The target was a PTS EIIA type-2 domain-containing protein from Enterocloster clostridioformis.

Target sequence: MKQIRKKKMRRIAAKTELSAYQLFHSSLVYHFPERTHKRELISFLCARLEEAGYVTEDYEQTVLDREETTSTVLELGVAIPHGAAFCVCHPVIAAAILEEPVDWGRDRRVDRIFLLALNLDERLKAKGQIIRFYSAIVTLLDDEEAYEEFRRLKGQEEIADYLNSMVKGDRKV

Starting binder sequence: MTPEERIDAFLSMPIDERIAFLEREARTGSDELFGDGFSGADASPRMIRILKKIYRILIELLRERRARRAARR

This is the structural model for those sequences.
Amino acid sequence: MKQIRKKKMRRIAAKTELSAYQLFHSSLVYHFPERTHKRELISFLCARLEEAGYVTEDYEQTVLDREETTSTVLELGVAIPHGAAFCVCHPVIAAAILEEPVDWGRDRRVDRIFLLALNLDERLKAKGQIIRFYSAIVTLLDDEEAYEEFRRLKGQEEIADYLNSMVKGDRKV
Amino acid sequence: MTPEERIDAFLSMPIDERIAFLEREARTGSDELFGDGFSGADASPRMIRILKKIYRILIELLRERRARRAARR
Repeated sequence: MKQIRKKKMRRIAAKTELSAYQLFHSSLVYHFPERTHKRELISFLCARLEEAGYVTEDYEQTVLDREETTSTVLELGVAIPHGAAFCVCHPVIAAAILEEPVDWGRDRRVDRIFLLALNLDERLKAKGQIIRFYSAIVTLLDDEEAYEEFRRLKGQEEIADYLNSMVKGDRKV
Repeated sequence: MTPEERIDAFLSMPIDERIAFLEREARTGSDELFGDGFSGADASPRMIRILKKIYRILIELLRERRARRAARR
């Protein structure tokens, strides 16, 4: 009975198996209290990543072009826009938390956006975490209680810590 | 196999094999990479929808890398 619920263990492991690489940063978690639009939001996030050196200047257009081919909306109001891997210098995920949901195509509105600046180049030391993020997001969105726990987090640092803990994938040495 | 071992095995495959693997997973609704690894049991409809989208995004990433290698010729 002392077995912690798997959801709690994912969230609370005090000695989580930390990765050497950090996919989420509190400085890349953004709250949007006012209405915005899809292209404006994508441009904002891409500009922040470019300024910080995570992506090249061409990255924004690759995200916009990709989003036009098919919407990146998932479930429960989540979208995962992404661009060309060759524009990604350092893999990272920026998160946007919206108070006013925004149209993401296909009659879907979203209020949680993860901009995925991802590159599977093994020299970048993030490949395991990238795959674990995909695994974690599937699990999170299939578990409405876990997703509601995530939605209750309010601080940028708290959110980044939660998201980093979800991508626990540092292999035992 | 642990989840970590499945991910490592996947990442060790040649790129064409990784793409073919994900295409099969997306087509069949299998969760060999992320789930219990070998389940033939139905995942929830929501999980299947999410998995298919995620696998397509991964396939996009891998196809981009493959195309860039081909362009070097």

All structures and binding effects described here were predicted by computation, not measured in a laboratory.

The first trial changed phenylalanine 34 to leucine in a binder loop, and predicted binding was about the same. Phe34 had rested against the target's Ile131, Tyr134 and Ser135. The smaller leucine lost Ile131 but kept the others and added a backbone hydrogen bond with Ser135, perhaps an even trade. The starting sequence remained the working design.

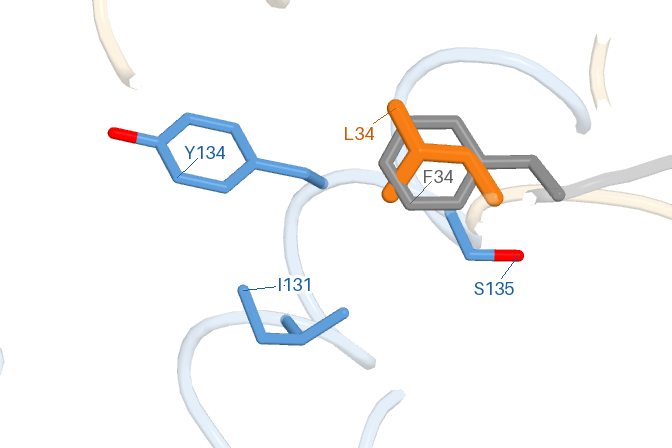
Phenylalanine 34 to leucine beside target Ile131, Tyr134 and Ser135, with the old side chain gray, the new one orange and target residues blue. In every panel, a dashed line is a polar contact in that particular model; the text goes by what most predictions agree on, which may be fewer bonds.

Trial 2 changed arginine 49 to tryptophan and arginine 65 to lysine, for a predicted loss. In the binder's third helix, Arg49 had formed a salt bridge with target Glu75, while Arg65 only grazed target Asp121. Tryptophan cannot supply that positive charge, a plausible cause, but the variant could not be placed reliably on the target and neither mutation was tested alone.

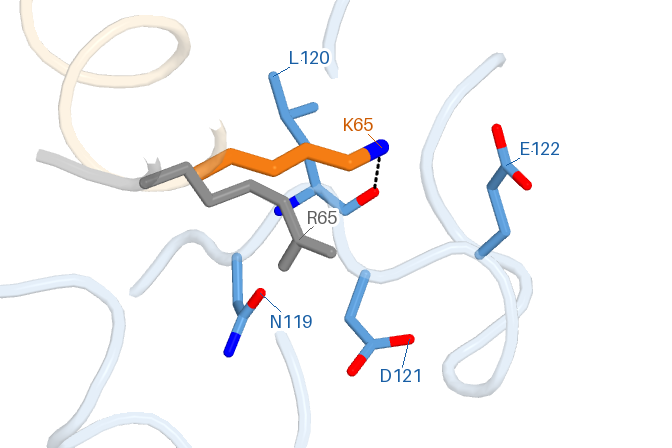
Arginine 65 to lysine near target Leu120, Asp121 and Glu122.

Trial 3 combined glutamate 4 to threonine, lysine 53 to asparagine, isoleucine 54 to tyrosine and leucine 62 to tryptophan. It came out far behind in the prediction. The binder's Glu4 had paired with target Arg132, and its Lys53 had hydrogen-bonded to the backbone of target Val73. Binder Ile54 had sat against the target's Tyr134, Ile137 and Val138, and binder Leu62 against target Leu120. Larger aromatic rings may have crowded these hydrophobic contacts, though no dependable structure emerged to show it.

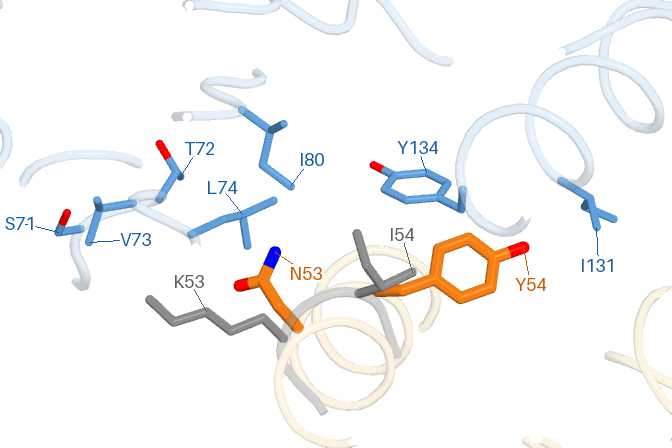
Isoleucine 54 to tyrosine and lysine 53 to asparagine near target Val73, Leu74 and Tyr134.

In trial 4, the mutations were glutamate 4 to methionine, glutamate 5 to tyrosine, phenylalanine 34 to proline and isoleucine 50 to aspartate. Predicted binding was much weaker, and the binder's placement was uncertain. Its Ile50 had lain against the target's Glu75, Val138 and Leu141, where aspartate would put a negative charge beside another acid and among hydrophobic groups. Losing the Glu4 salt bridge or the Phe34 ring could also have mattered. Binder Glu5 had made no lasting contact.

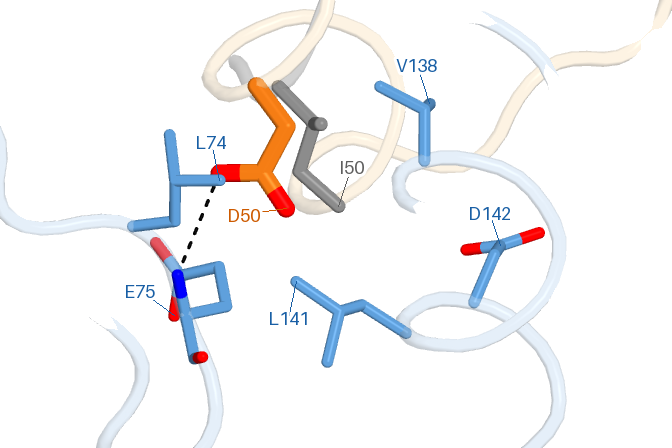
Isoleucine 50 to aspartate near target Glu75, Val138 and Leu141.

Trial 5 changed only glutamate 60 to arginine, leaving the binder less likely to bind, by the model. Glu60, in the third helix, had made a salt bridge with target Arg66 and a hydrogen bond with target His82. No reliable complex was obtained, but reversing the charge probably turned the attraction to Arg66 into repulsion.

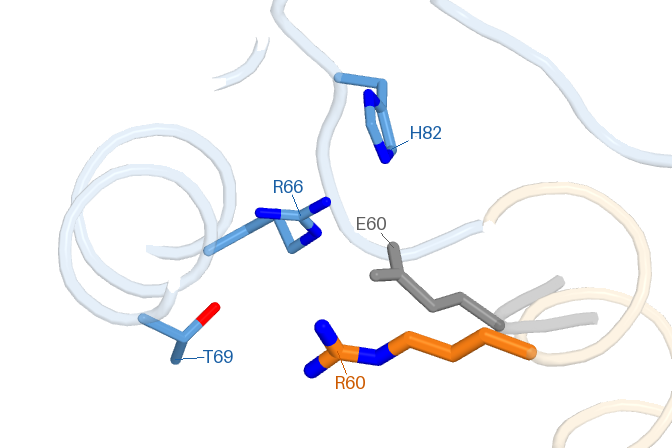
Glutamate 60 to arginine near target Arg66 and His82.

Trial 6 brought together arginine 46 to phenylalanine, arginine 49 to glutamine, isoleucine 54 to valine and glutamate 60 to asparagine. The result was a large predicted loss, with no trustworthy binding position. The mutations removed the charges that had paired with the target's Glu144, Glu75 and Arg66, and shortened a side chain facing target Val138. Their separate costs could not be told apart.

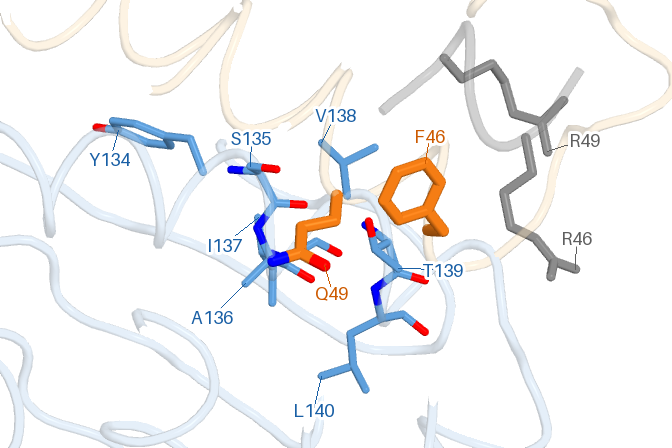
Arginine 46 to phenylalanine and arginine 49 to glutamine, with the variant laid onto the earlier design's pose and target Tyr134 through Leu140 drawn.

Trial 7 changed isoleucine 7 to threonine, aspartate 8 to alanine, phenylalanine 34 to tyrosine and arginine 46 to glutamine, and predicted binding was weaker. The binder's Ile7, in the first helix, and Phe34 had both touched target Ile131, while its Asp8 had no stable partner. More polar groups at Ile131, or the loss of binder Arg46's salt bridge to target Glu144, might explain the result, but the modelled complex was too uncertain to say.

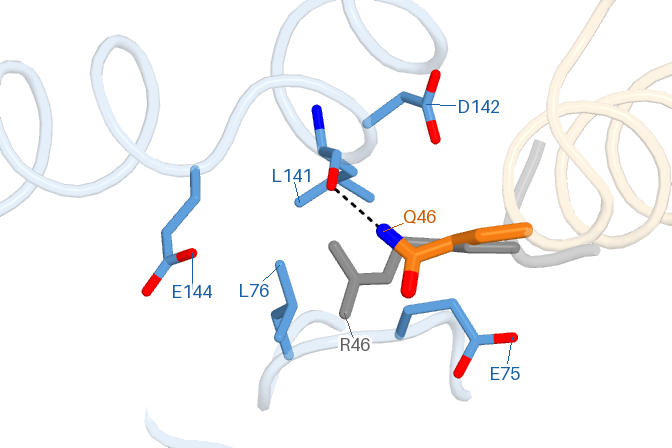
Arginine 46 to glutamine near target Glu75 and Glu144.

Trial 8 changed isoleucine 57 to phenylalanine and came out far ahead in the prediction. Midway along the binder's third helix, Ile57 had touched the target's Ile80, His82 and Tyr134. The ring kept Ile80 and His82 and reached Thr72 in place of Tyr134, suggesting that it filled space isoleucine had left open. Elsewhere, binder Ile54 and Leu61 gained contact with target Leu74 and Leu118, respectively, and binder Asp8 paired with target Arg132. This variant became the working design.

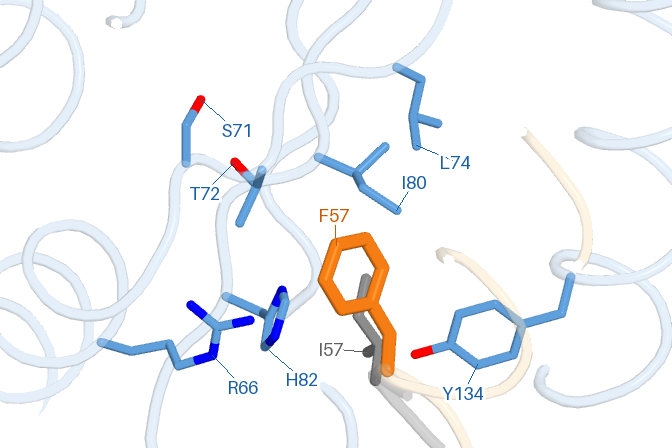
Isoleucine 57 to phenylalanine among target Thr72, Ile80, His82 and Tyr134.

Changing leucine 61 to glutamine in trial 9 gave a predicted loss. Leu61, a helical turn beyond Phe57 on the binder, had nestled against target Leu118 and Leu120. Glutamine hydrogen-bonded to target Tyr134 instead, and binder Ile54 lost touch with target Ile137 and Val138. In this setting, the new bond apparently did not repay the lost packing.

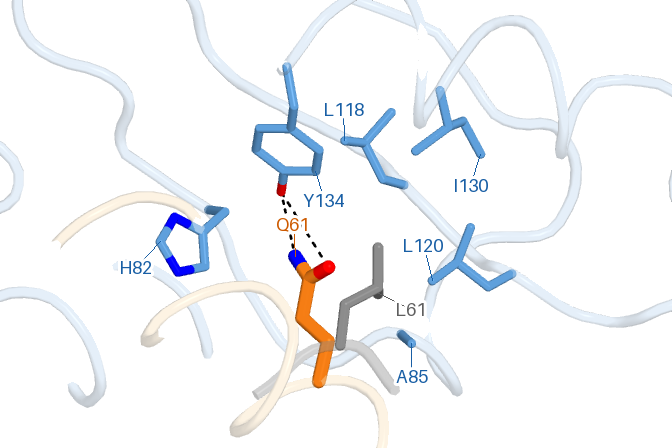
Leucine 61 to glutamine near target Leu118, Leu120 and Tyr134.

Trial 10 changed leucine 33 to alanine, methionine 47 to lysine, leucine 58 to isoleucine and arginine 65 to glutamate. Predicted binding was stronger, and all four were carried into the working design. Binder loop position 33 had no steady target contact before or after. Lys47 kept methionine's contacts with target Val138 and Asp142, and Ile58 kept target Tyr134 but lost Ile131. Glu65 gave up the salt bridges that arginine had by then formed with target Asp121 and Glu122, while binder Arg68 picked up Asp121 and binder Phe57 reached Tyr134. These mixed shifts did not clearly explain the gain or credit any one mutation.

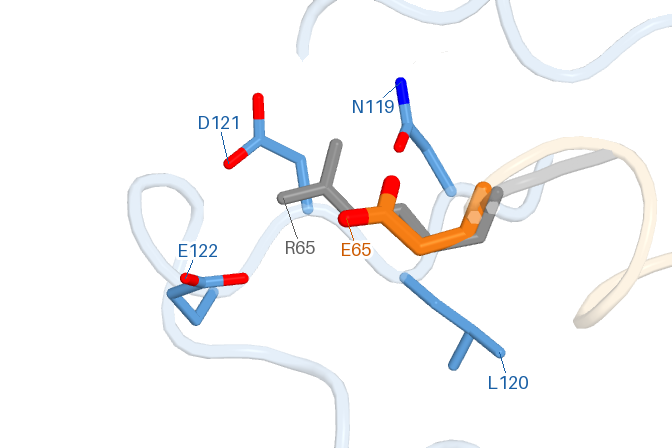
Arginine 65 to glutamate beside target Leu120, Asp121 and Glu122.

Trial 11, lysine 47 to arginine, left the prediction essentially level. Both long, positive side chains lay against target Val138 and Asp142 near the start of the binder's third helix, so they seemed interchangeable. The working design kept lysine.

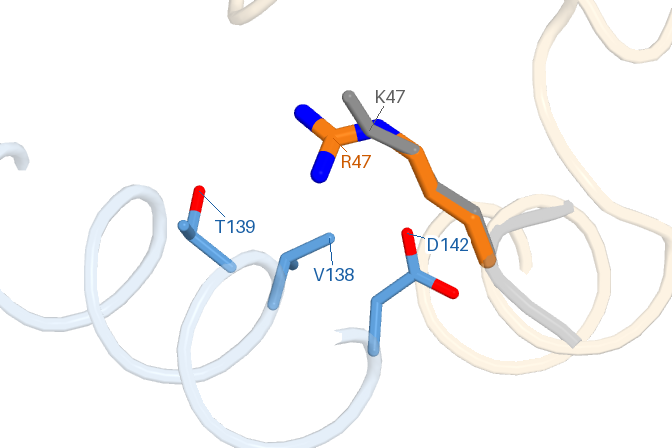
Lysine 47 to arginine beside target Val138 and Asp142.

Trial 12 paired lysine 47 to arginine with leucine 61 to glutamine, and predicted binding was little changed. Arg47 added a salt bridge to target Asp142. Gln61 again lost target Leu118 and hydrogen-bonded to Tyr134, but this time it also packed against Tyr134 and retained Leu120. That may be why glutamine was tolerated here, although other residues also differed from trial 9. Neither mutation was kept.

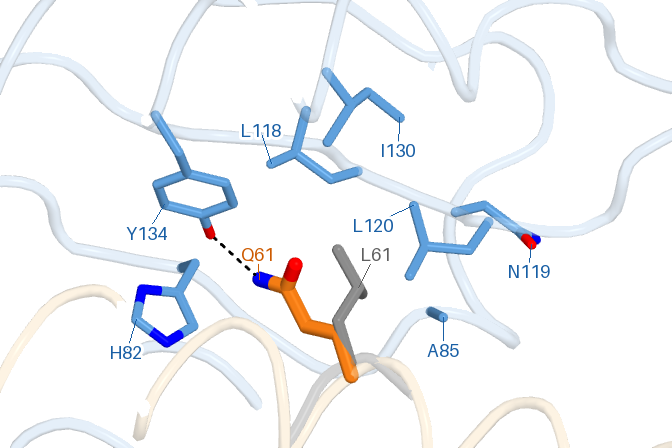
Leucine 61 to glutamine near target Leu118, Leu120 and Tyr134.

With glutamate 60 to serine and glutamate 64 to methionine, trial 13 was far less likely to bind, by the model. Ser60 hydrogen-bonded to target Arg66 but lost the salt bridge and the bond to His82. Binder Glu64 had lain against target Ala84 and Ala85, accepting a hydrogen bond from the Ala85 backbone, whereas methionine only brushed that region. Both acids plausibly served as anchors, though their contributions were not separated.

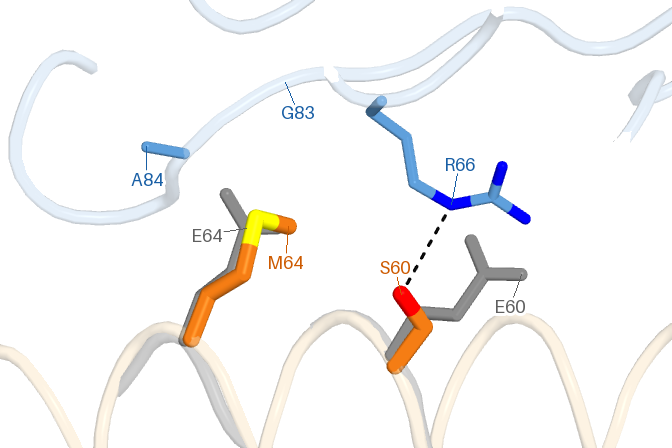
Glutamate 64 to methionine and glutamate 60 to serine near target Arg66, Gly83 and Ala84, with the old binder laid onto the new pose.

Trial 14 changed alanine 33 to leucine and lysine 47 to arginine, yielding a predicted gain and a new working design. Arg47 kept lysine's contacts, and Leu33 had no steady target partner. However, binder Phe34 regained target Tyr134, and binder Ile58 reached target Ile131. Because Arg47 alone had made little difference, the restored leucine probably helped, perhaps by supporting the loop that carries Phe34.

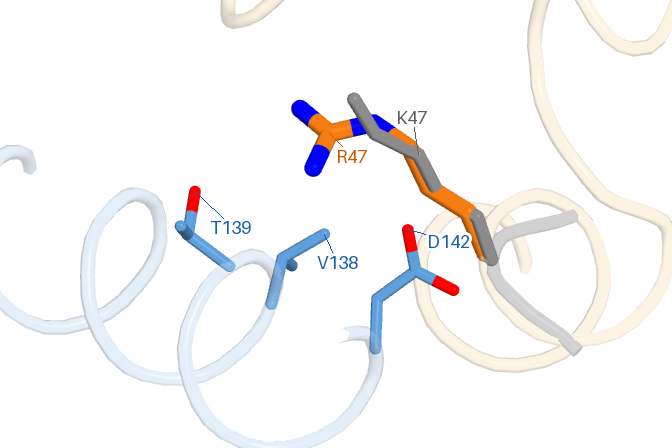
Lysine 47 to arginine beside target Val138, Thr139 and Asp142.

Trial 15 changed arginine 18 to histidine and glutamate 65 to aspartate, and predicted binding became much weaker. In the binder's second helix, Arg18 had only skimmed target Glu122, and histidine skimmed target Lys127 instead. Asp65 still touched target Leu120, but binder Arg69 lost its salt bridge to Glu122 and lay near the like-charged Lys127. Aspartate also suits helices less well than glutamate, yet the contacts only partly explained so large a drop.

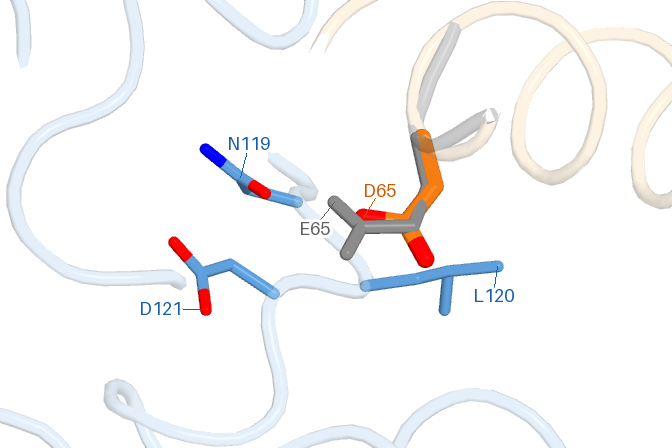
Glutamate 65 to aspartate near target Asn119, Leu120 and Asp121.

Trial 16 changed phenylalanine 57 to glutamine and came out roughly even in the prediction. Glutamine lost target Thr72 but still packed against Ile80, His82 and Tyr134, hydrogen-bonding to the Ile80 backbone and to both of the others. Those bonds seemed to make up for the missing ring. The working design kept phenylalanine.

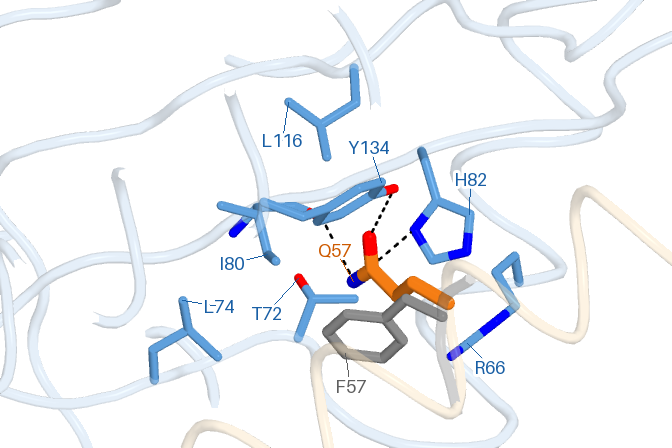
Phenylalanine 57 to glutamine among target Thr72, Ile80, His82 and Tyr134.

The best design overall came from trial 14 and was predicted to bind far more strongly than the start, with a confidently modelled interface. It carried methionine 47 to arginine, isoleucine 57 to phenylalanine, leucine 58 to isoleucine and arginine 65 to glutamate.

Final binder sequence: MTPEERIDAFLSMPIDERIAFLEREARTGSDELFGDGFSGADASPRRIRILKKIYRFIIELLREERARRAARR

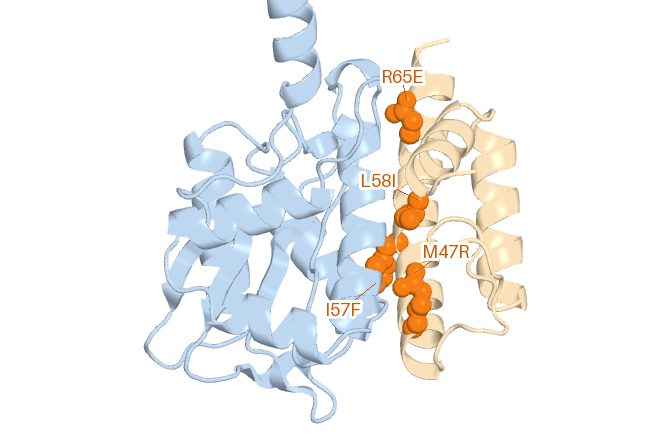
The whole final complex, with the target pale blue, the binder pale orange and the side chains that differ from the start as orange spheres.

For this target, the predictions favored a binder helix with hydrophobic side chains at positions 50, 54, 58, 61 and 62, covering the target's Leu74, Leu118, Leu120, Ile131, Tyr134, Val138 and Leu141. The clearest improvement came at binder position 57, where phenylalanine outdid isoleucine and a hydrogen-bonding glutamine did about as well as phenylalanine. In the binder loop, leucine was preferred at 33, and either phenylalanine or leucine served at 34.

Around that core, the predictions favored binder Glu60 facing target Arg66 and His82, binder Glu64 at the backbone of target Ala85, and binder Arg46 and Arg49 facing target Glu144 and Glu75. Binder position 47 accepted lysine or arginine. They argued most directly against a positive charge at binder position 60, while glutamine at 61 was at best neutral. On the weaker evidence of combined mutations, they also argued against removing the binder's charges at 46, 49 or 64, placing bulky aromatics at 54 or 62, putting aspartate at 50 or 65, or putting histidine at 18.